# Reading the surface of a DUF3010 protein through a minibinder

The surface we are looking at combines an exposed β-strand, a short loop and one face of a helix. It belongs to a bacterial protein of the DUF3010 family, and a 66-residue minibinder covers it.

The target sequence: MDQIKSIGIRVTPTSVYFSIISAKGKEIEIIALDIVKCPKSMEIPEQLKFVRNTLGDIINEFKVKNACIRVTESNARKISIHRIYIEGVIQELFASSTIEKYFIGQISNISTKLGIKRNEFKPYADGEIEFPGLENWGNLKIEQRESIMAAISAINI

The starting binder: ELEVEISRIRPDPDRDGFSYARVRYRVNDGGSETVYYMLVRFKTSPDLSSEEALRRLAREAFEAAQ

Structure prediction before any mutation:
């Protein structure tokens, strides 16, 4: 059975949370659960360049083939323009990188890929429900949990 | 405990006399490890040519950002 590596990404206005998982059959392992800090002291184009290049290097280092970015919902109550910029450059990276398969994740399509109901997404993300097969789920940050859910959702796309 | 790995130093395109590096920080917290990737900017200086001086500056930058 070939090993598949996927990256799941969750953006905030100040940081890019990402997880990299390795999947072999039904077994999954988190091999990275990390953060790229946006360099807020730089002008926006340089911030985007830094995020793009850093994630590109990470994709190459871990030989990631599958990806999901959990994006701002179009009907979100509060929208951060800066978060949208970062989400946009990461989508461009997926399209221009060695990623073979990717999708843009919202609650509904991530939930479908995970085999959970849409109304279960938030309880999982909030840590109210432990994710099967993963330790210490409740001790993570919500952005970390969402990045993992995105990464898992991308395994078999 | 904080481990620091520093990339190649590059000139800052926005400010004469400044340089930057990407720094990978490995933070161990209660049996788990988180890696942070940060951009650290500093005034270009011969004093920062030593690896130890640059690591100290990088640690200070991480602590200030907390």
């Amino acid at each position: 059975m070939d090993q598949i590596k996927s990256i799941g990404i969750r953006v905030t206005p100040t940081s890019v949370y990402f997880s990299i998982i390795s999947a072999k059959g039904k077994e999954i392992e988190i091999i990275a659960l990390d953060i790229v800090k946006c360099p807020k002291s730089m002008e926006i184009p340089e911030q985007l360049k830094f995020v793009r290049n850093t994630l590109g290097d990470i994709i190459n280092e871990f030989k990631v083939k599958n990806a999901c970015i959990r994006v701002t919902e179009s009907n979100a109550r509060k929208i951060s323009i800066h978060r949208i910029y970062i989400e946009g450059v990461i989508q461009e990276l997926f399209a221009s990188s060695t990623i073979e398969k990717y999708f843009i994740g919202q609650i509904s399509n991530i939930s479908t890929k995970l085999g959970i109901k849409r109304n279960e997404f938030k309880p999982y993300a909030d840590g109210e429900i432990e994710f099967p097969g993963l330790e210490n789920w409740g001790n993570l940050k919500i952005e970390q949990r969402e990045s993992i859910m995105a990464a898992i959702s991308a395994i078999n796309i | 405990e904080l481990e620091v790995e520093i990339s190649r130093i590059r000139p800052d395109p926005d400010r004469d006399g400044f340089s930057y590096a990407r720094v990978r920080y490995r933070v161990n917290d209660g049996g788990s490890e988180t890696v942070y990737y940060m951009l650290v900017r500093f005034k270009t200086s011969p004093d920062l040519s030593s690896e130890e001086a640059l690591r100290r500056l990088a640690r200070e930058a991480f602590e200030a950002a907390q």

The target's strand runs from L33 to K37, the loop carries P39, S41, M42 and E43, and the helix presents E46, F50, T54, D57 and I58. The binder lays its third strand alongside the target's, joined by backbone hydrogen bonds, and reaches the helix with side chains.

Every structure and binding change here is a computational prediction rather than an observation. We compare each mutant with the best design so far, which we call the working design.

## 1. T34Y and L39V

We begin on the binder's third strand. T34 rests against target I35, and L39 sits among target P39, M42 and F50. The pair is predicted to weaken binding greatly, and the mutant cannot be placed reliably on the target. Valine may be too short for that hydrophobic patch, though the bulky tyrosine could also be responsible.

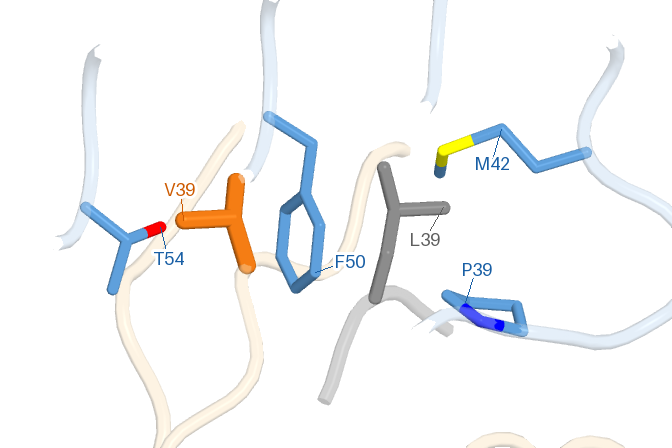
L39V beside target P39, M42, F50 and T54, with the old side chain gray, the new one orange and target residues blue. Only one of the repeated predictions is pictured each time, with dashes for its possible hydrogen bonds; the discussion ignores those that don't recur across predictions.

## 2. Y37A and L39N

Binder Y37 contacts target F18, V36, T54 and I58, while its backbone hydrogen-bonds to I35 and K37. It changes here along with L39, the partner of P39, M42 and F50. The result is predicted to be strongly deleterious, with no dependable bound structure. Removing the ring and putting a polar amide beside it probably sacrifices much of the buried nonpolar surface.

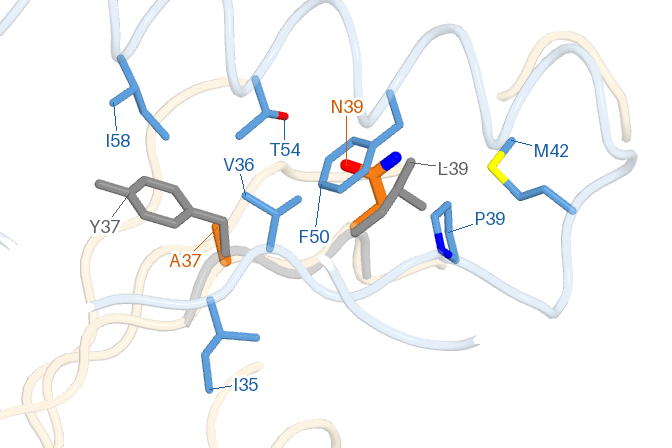
Y37A and L39N, laid onto the working design's pose, near target I35, V36, M42, F50 and I58.

## 3. R8K, T34E and M38V

Binder R8 has no lasting target contact, T34 touches target I35, and M38 lies against target K37. Together the mutations are predicted to weaken binding severely. The position of the binder becomes uncertain, so the contacts cannot tell us which change matters.

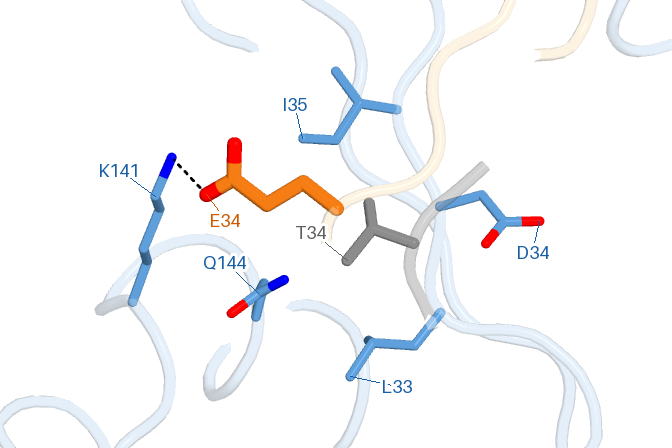
T34E with target L33, D34, I35, K141 and Q144.

## 4. T34E, V35L and L39A

Binder V35 touches target D34 and hydrogen-bonds through its backbone to D34 and I35. T34 adjoins target I35, and L39 occupies the patch at F50. This combination is predicted to be highly deleterious, and no trustworthy complex emerges. Alanine would probably leave that patch poorly filled, although the other mutations may contribute.

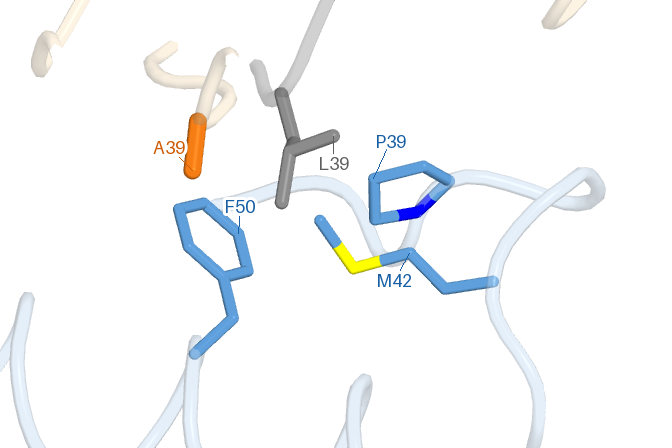
L39A facing target P39, M42 and F50.

## 5. Y20V and Q66N

Binder Y20 is on the second strand and Q66 is the last residue; neither contacts the target consistently. The mutant is predicted to strengthen binding, and it becomes the working design.

V20 now touches target M42, and N66 hydrogen-bonds to target K37. In the binder's loop, D12 also meets M42, and R10 forms a salt bridge with target E46, despite approaching the positive K49. Perhaps the smaller valine lets this loop settle closer, but we cannot divide the credit between the mutations.

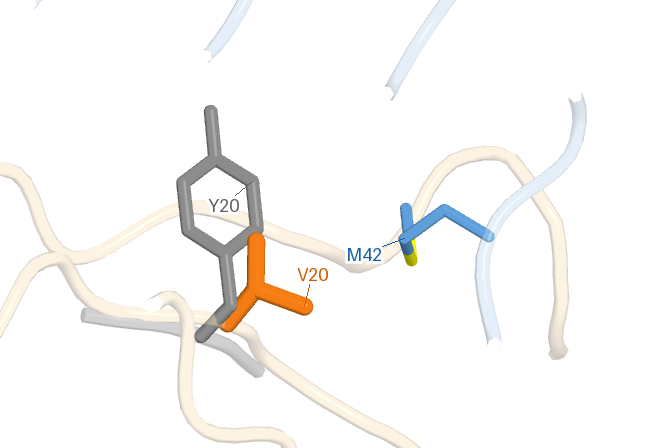
Y20V next to target M42.

## 6. R8F and L39I

In this working design, binder R8 forms a salt bridge with target D57, and L39 still meets P39, M42 and F50. These mutations are predicted to weaken binding.

I39 keeps the leucine's partners, but F8 makes no lasting contact. Binder D12 and V20 lose M42, while R22 gains a hydrogen bond to target T54. The missing salt bridge is a plausible cost, as is the branching of isoleucine close to the backbone.

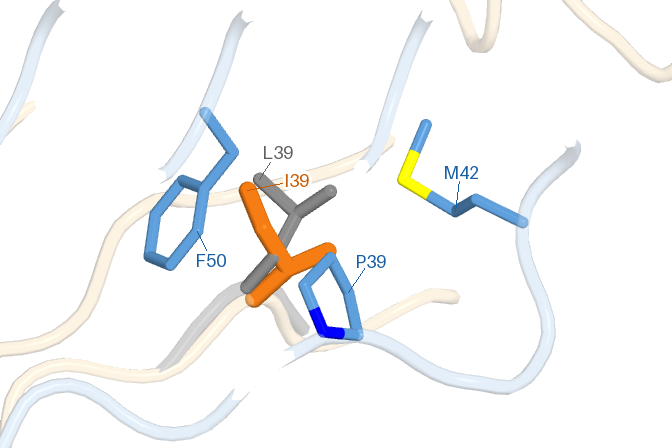
L39I among target P39, M42 and F50.

## 7. Y37I, L39I and R41V

Binder Y37 bridges the target's strand and helix, L39 lies by F50, and R41 only grazes target S41 and M42. Changing all three is predicted to weaken binding sharply, leaving the bound arrangement unresolved. L39I kept its contacts in the previous mutant, so suspicion falls mostly on the other two, particularly the loss of the broad tyrosine ring.

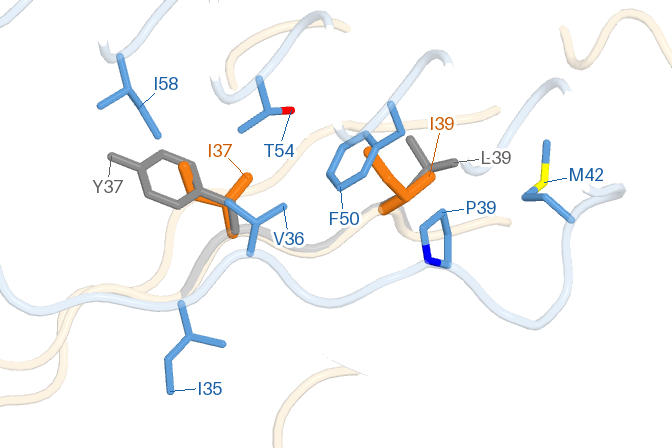
Y37I and L39I, laid onto the working design's pose, near target I35, V36, M42, F50 and I58.

## 8. D14E, V20L and T34E

Binder D14 touches target E43 and hydrogen-bonds to its backbone. V20 contacts M42, and T34 brushes target L33, D34 and I35. The set is predicted to be deleterious.

E14 keeps the hydrogen bond and extends to M42 and E46, but sits near the like charge of E43. L20 still touches M42, and E34 only skims target Q144. Binder D12 and P13 lose M42, so the loop may have shifted, though no single cause stands out.

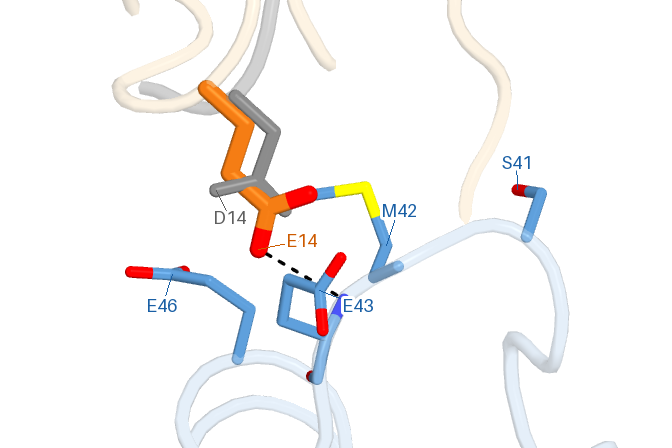
D14E beside target S41, M42, E43 and E46.

## 9. D12H and V35P

Binder D12 rests on target M42, and V35 pairs its backbone with the target's strand at D34 and I35. These mutations are predicted to weaken binding drastically, and the model finds no convincing placement. Proline has no amide hydrogen to donate and fits β-strands poorly, so disrupted pairing is the likeliest explanation.

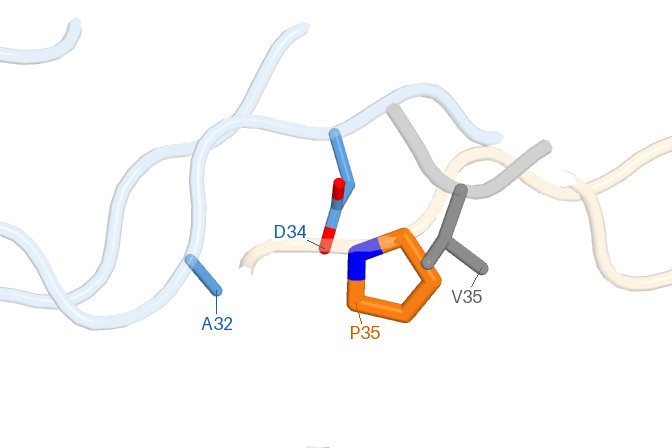
V35P, laid onto the working design's pose, near target A32 and D34.

## 10. D14R and L39I

We return to binder D14, which bonds to the backbone of target E43, and L39, which contacts P39, M42 and F50. This pair is predicted to be deleterious.

Arginine might seem suited to the target's nearby glutamates, yet R14 finds no stable partner. I39 keeps its contacts, while binder D12 loses M42 and P13 loses M42 and E46. An acidic side chain may be what holds this loop, since it can accept a backbone hydrogen bond.

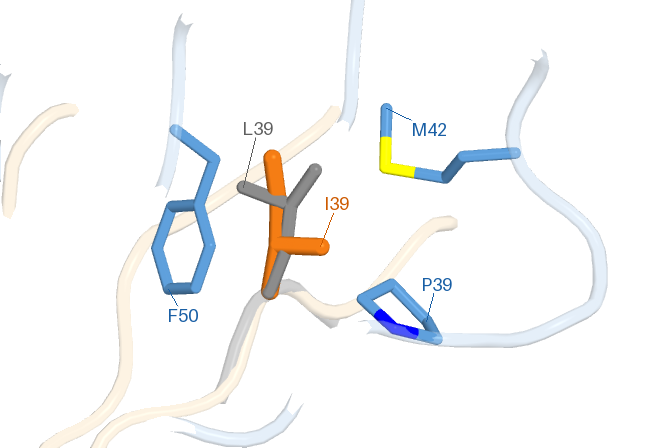
L39I with target P39, M42 and F50.

## 11. R24N and V35I

Binder R24, on the second strand, forms a salt bridge with target E61, and V35 pairs with target D34 and I35. The mutant is predicted to weaken binding markedly, with no reliable docked structure. Valine to isoleucine is conservative, so losing the arginine's charge is the more tempting explanation, but neither change is isolated.

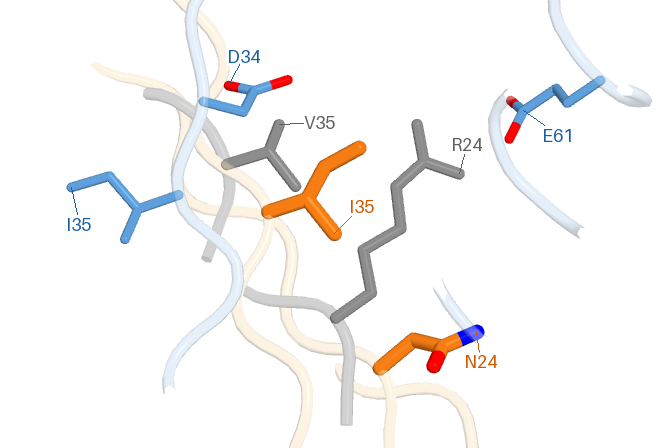
V35I and R24N with target D34, I35 and E61.

## 12. R22Y, R24Y and Y36D

Binder R22 lies across target F50 and T54 and pairs with D57, R24 pairs with E61, and Y36 contacts target I35 and K37. Replacing them is predicted to be strongly deleterious, and the binding mode is left uncertain. Tyrosines cannot reproduce the salt bridges, and aspartate is a poor strand former, so several costs probably add up.

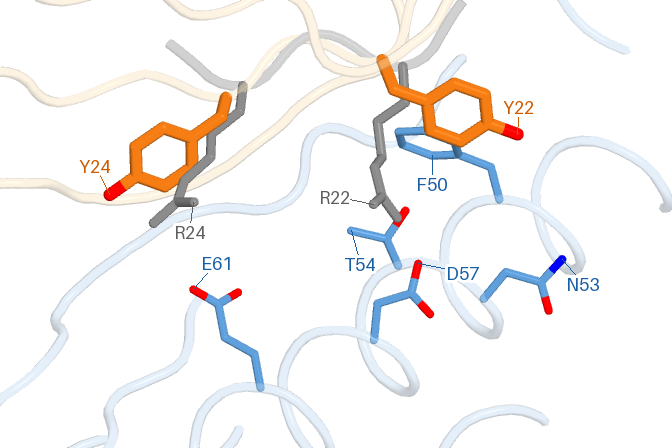
R22Y and R24Y, laid onto the working design's pose, by target F50, N53, T54, D57 and E61.

## 13. Y36I and R41F

Binder Y36 lies over target I35 and K37, while R41 is at the fringe of S41 and M42. The two mutations are predicted to weaken binding.

I36 keeps both partners, F41 settles against M42, and binder R22 gains a hydrogen bond to T54. However, binder D12 and V20 lose M42, and D14 no longer rests against E43. The new ring may compete with them for space around the methionine.

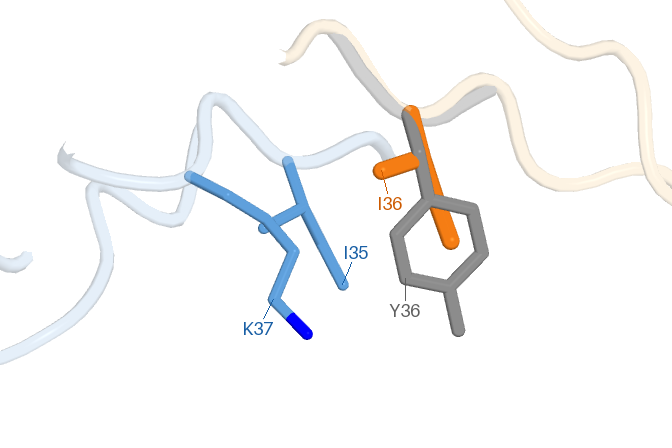
Y36I over target I35 and K37.

## 14. D14P, R22S and V35Y

Binder D14 bonds to target E43, R22 contacts F50, T54 and D57, and V35 pairs with the target's strand. This mutant is predicted to be deleterious.

Y35 preserves the backbone hydrogen bonds, so a large side chain can fit here. P14 makes no lasting contact, and S22 hardly reaches F50. Binder R8 and R10 also lose their salt bridges to D57 and E46, suggesting a looser hold on the helix.

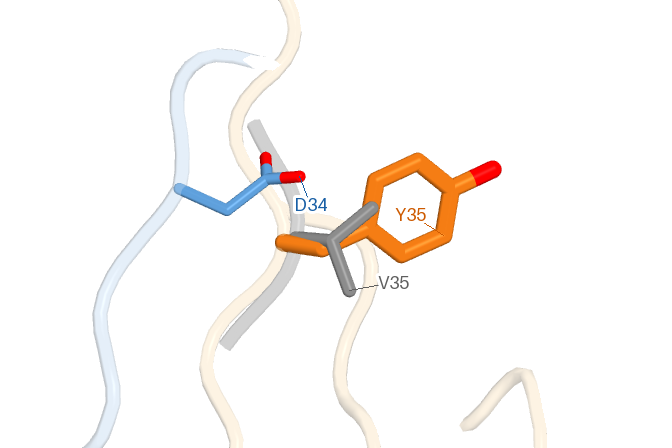
V35Y next to target D34.

## 15. D14E, A64E and A65V

Binder D14 again starts out against target E43, while A64 and A65, at the end of the binder's helix, have no regular target partners. The mutations are predicted to be beneficial, and all three enter the working design.

E14 retains the backbone hydrogen bond to E43 and also contacts M42 and E46, despite the latter's like charge. E64 stays clear of the target, V65 grazes K37, and binder D12 and V20 lose M42. Glutamate's reach may help, but D14E also appeared in mutant 8, so the accompanying mutations evidently matter.

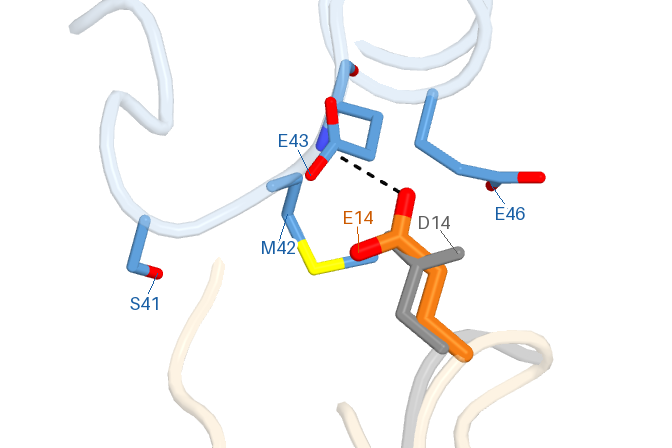
D14E with target S41, M42, E43 and E46.

## 16. I6V, M38V and L54Q

Binder I6 and L54 make no consistent target contacts, and M38 touches target K37. The combination is predicted to be about neutral, so we keep the working design.

V38 still meets K37, while V6 and Q54 stay out of the interface. Binder R8, R10 and V20 gain contacts with target N53, K49 and M42, respectively; P13 loses M42, and E14 moves away from the charge of E46. Valine seems tolerable at 38, making it a less likely culprit in mutant 3.

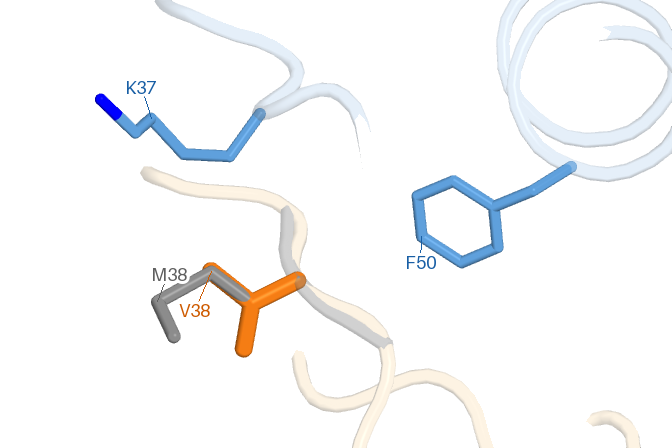
M38V near target K37 and F50.

## 17. Y37L and L39Q

Binder Y37 contacts target F18, V36, T54 and I58, and L39 contacts P39, M42 and F50. The pair is predicted to weaken binding greatly, and no credible complex results. Leucine is hydrophobic but lacks the ring's reach, and glutamine brings polarity to a nonpolar patch; either could be costly.

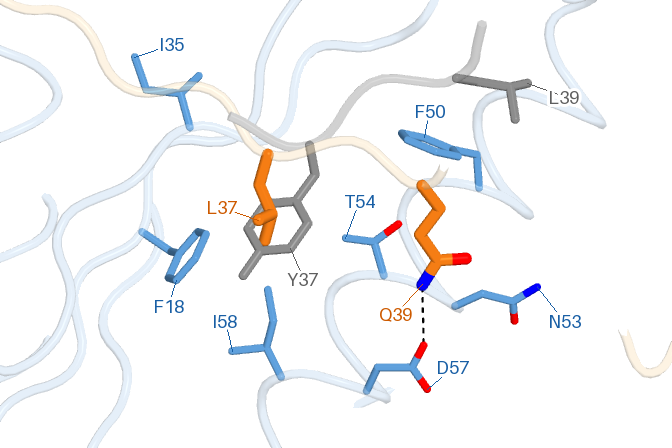
Y37L and L39Q among target F18, I35, F50, T54 and I58.

## What this target wants from a binder

The best design is mutant 15, which carries D14E, Y20V, A64E, A65V and Q66N. It is predicted to bind far more strongly than the start, and its interface is modelled with confidence.

Its sequence: ELEVEISRIRPDPERDGFSVARVRYRVNDGGSETVYYMLVRFKTSPDLSSEEALRRLAREAFEEVN

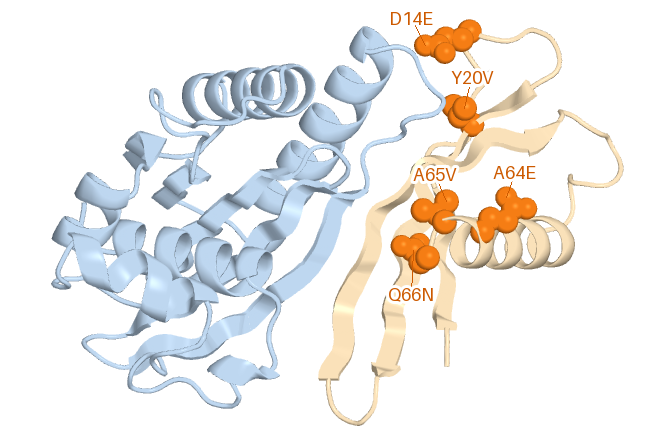
The final complex, with the target pale blue, the binder pale orange and side chains that differ from the start as orange spheres.

The predictions favor a binder strand that pairs with target D34 to K37 through the backbone at positions 35 and 37. They favor tyrosine at 37, reaching F18, V36, T54 and I58, and leucine at 39, against P39, M42 and F50. Every mutant altering either fares worse, although always with other mutations present. Binder positions 36 and 38 cover target K37 and keep that contact with other hydrophobic side chains.

Around this core, the predictions favor arginines at binder positions 8 and 22 for target D57, at 10 for E46, and possibly at 24 for E61. They also favor an acidic residue at 14 for the backbone of E43 and, more tentatively, a small side chain at 20 near M42.

What they argue against is proline in the pairing strand, small or polar residues at 37 and 39, removing the arginines that face the target's helix, and perhaps extra bulk around M42.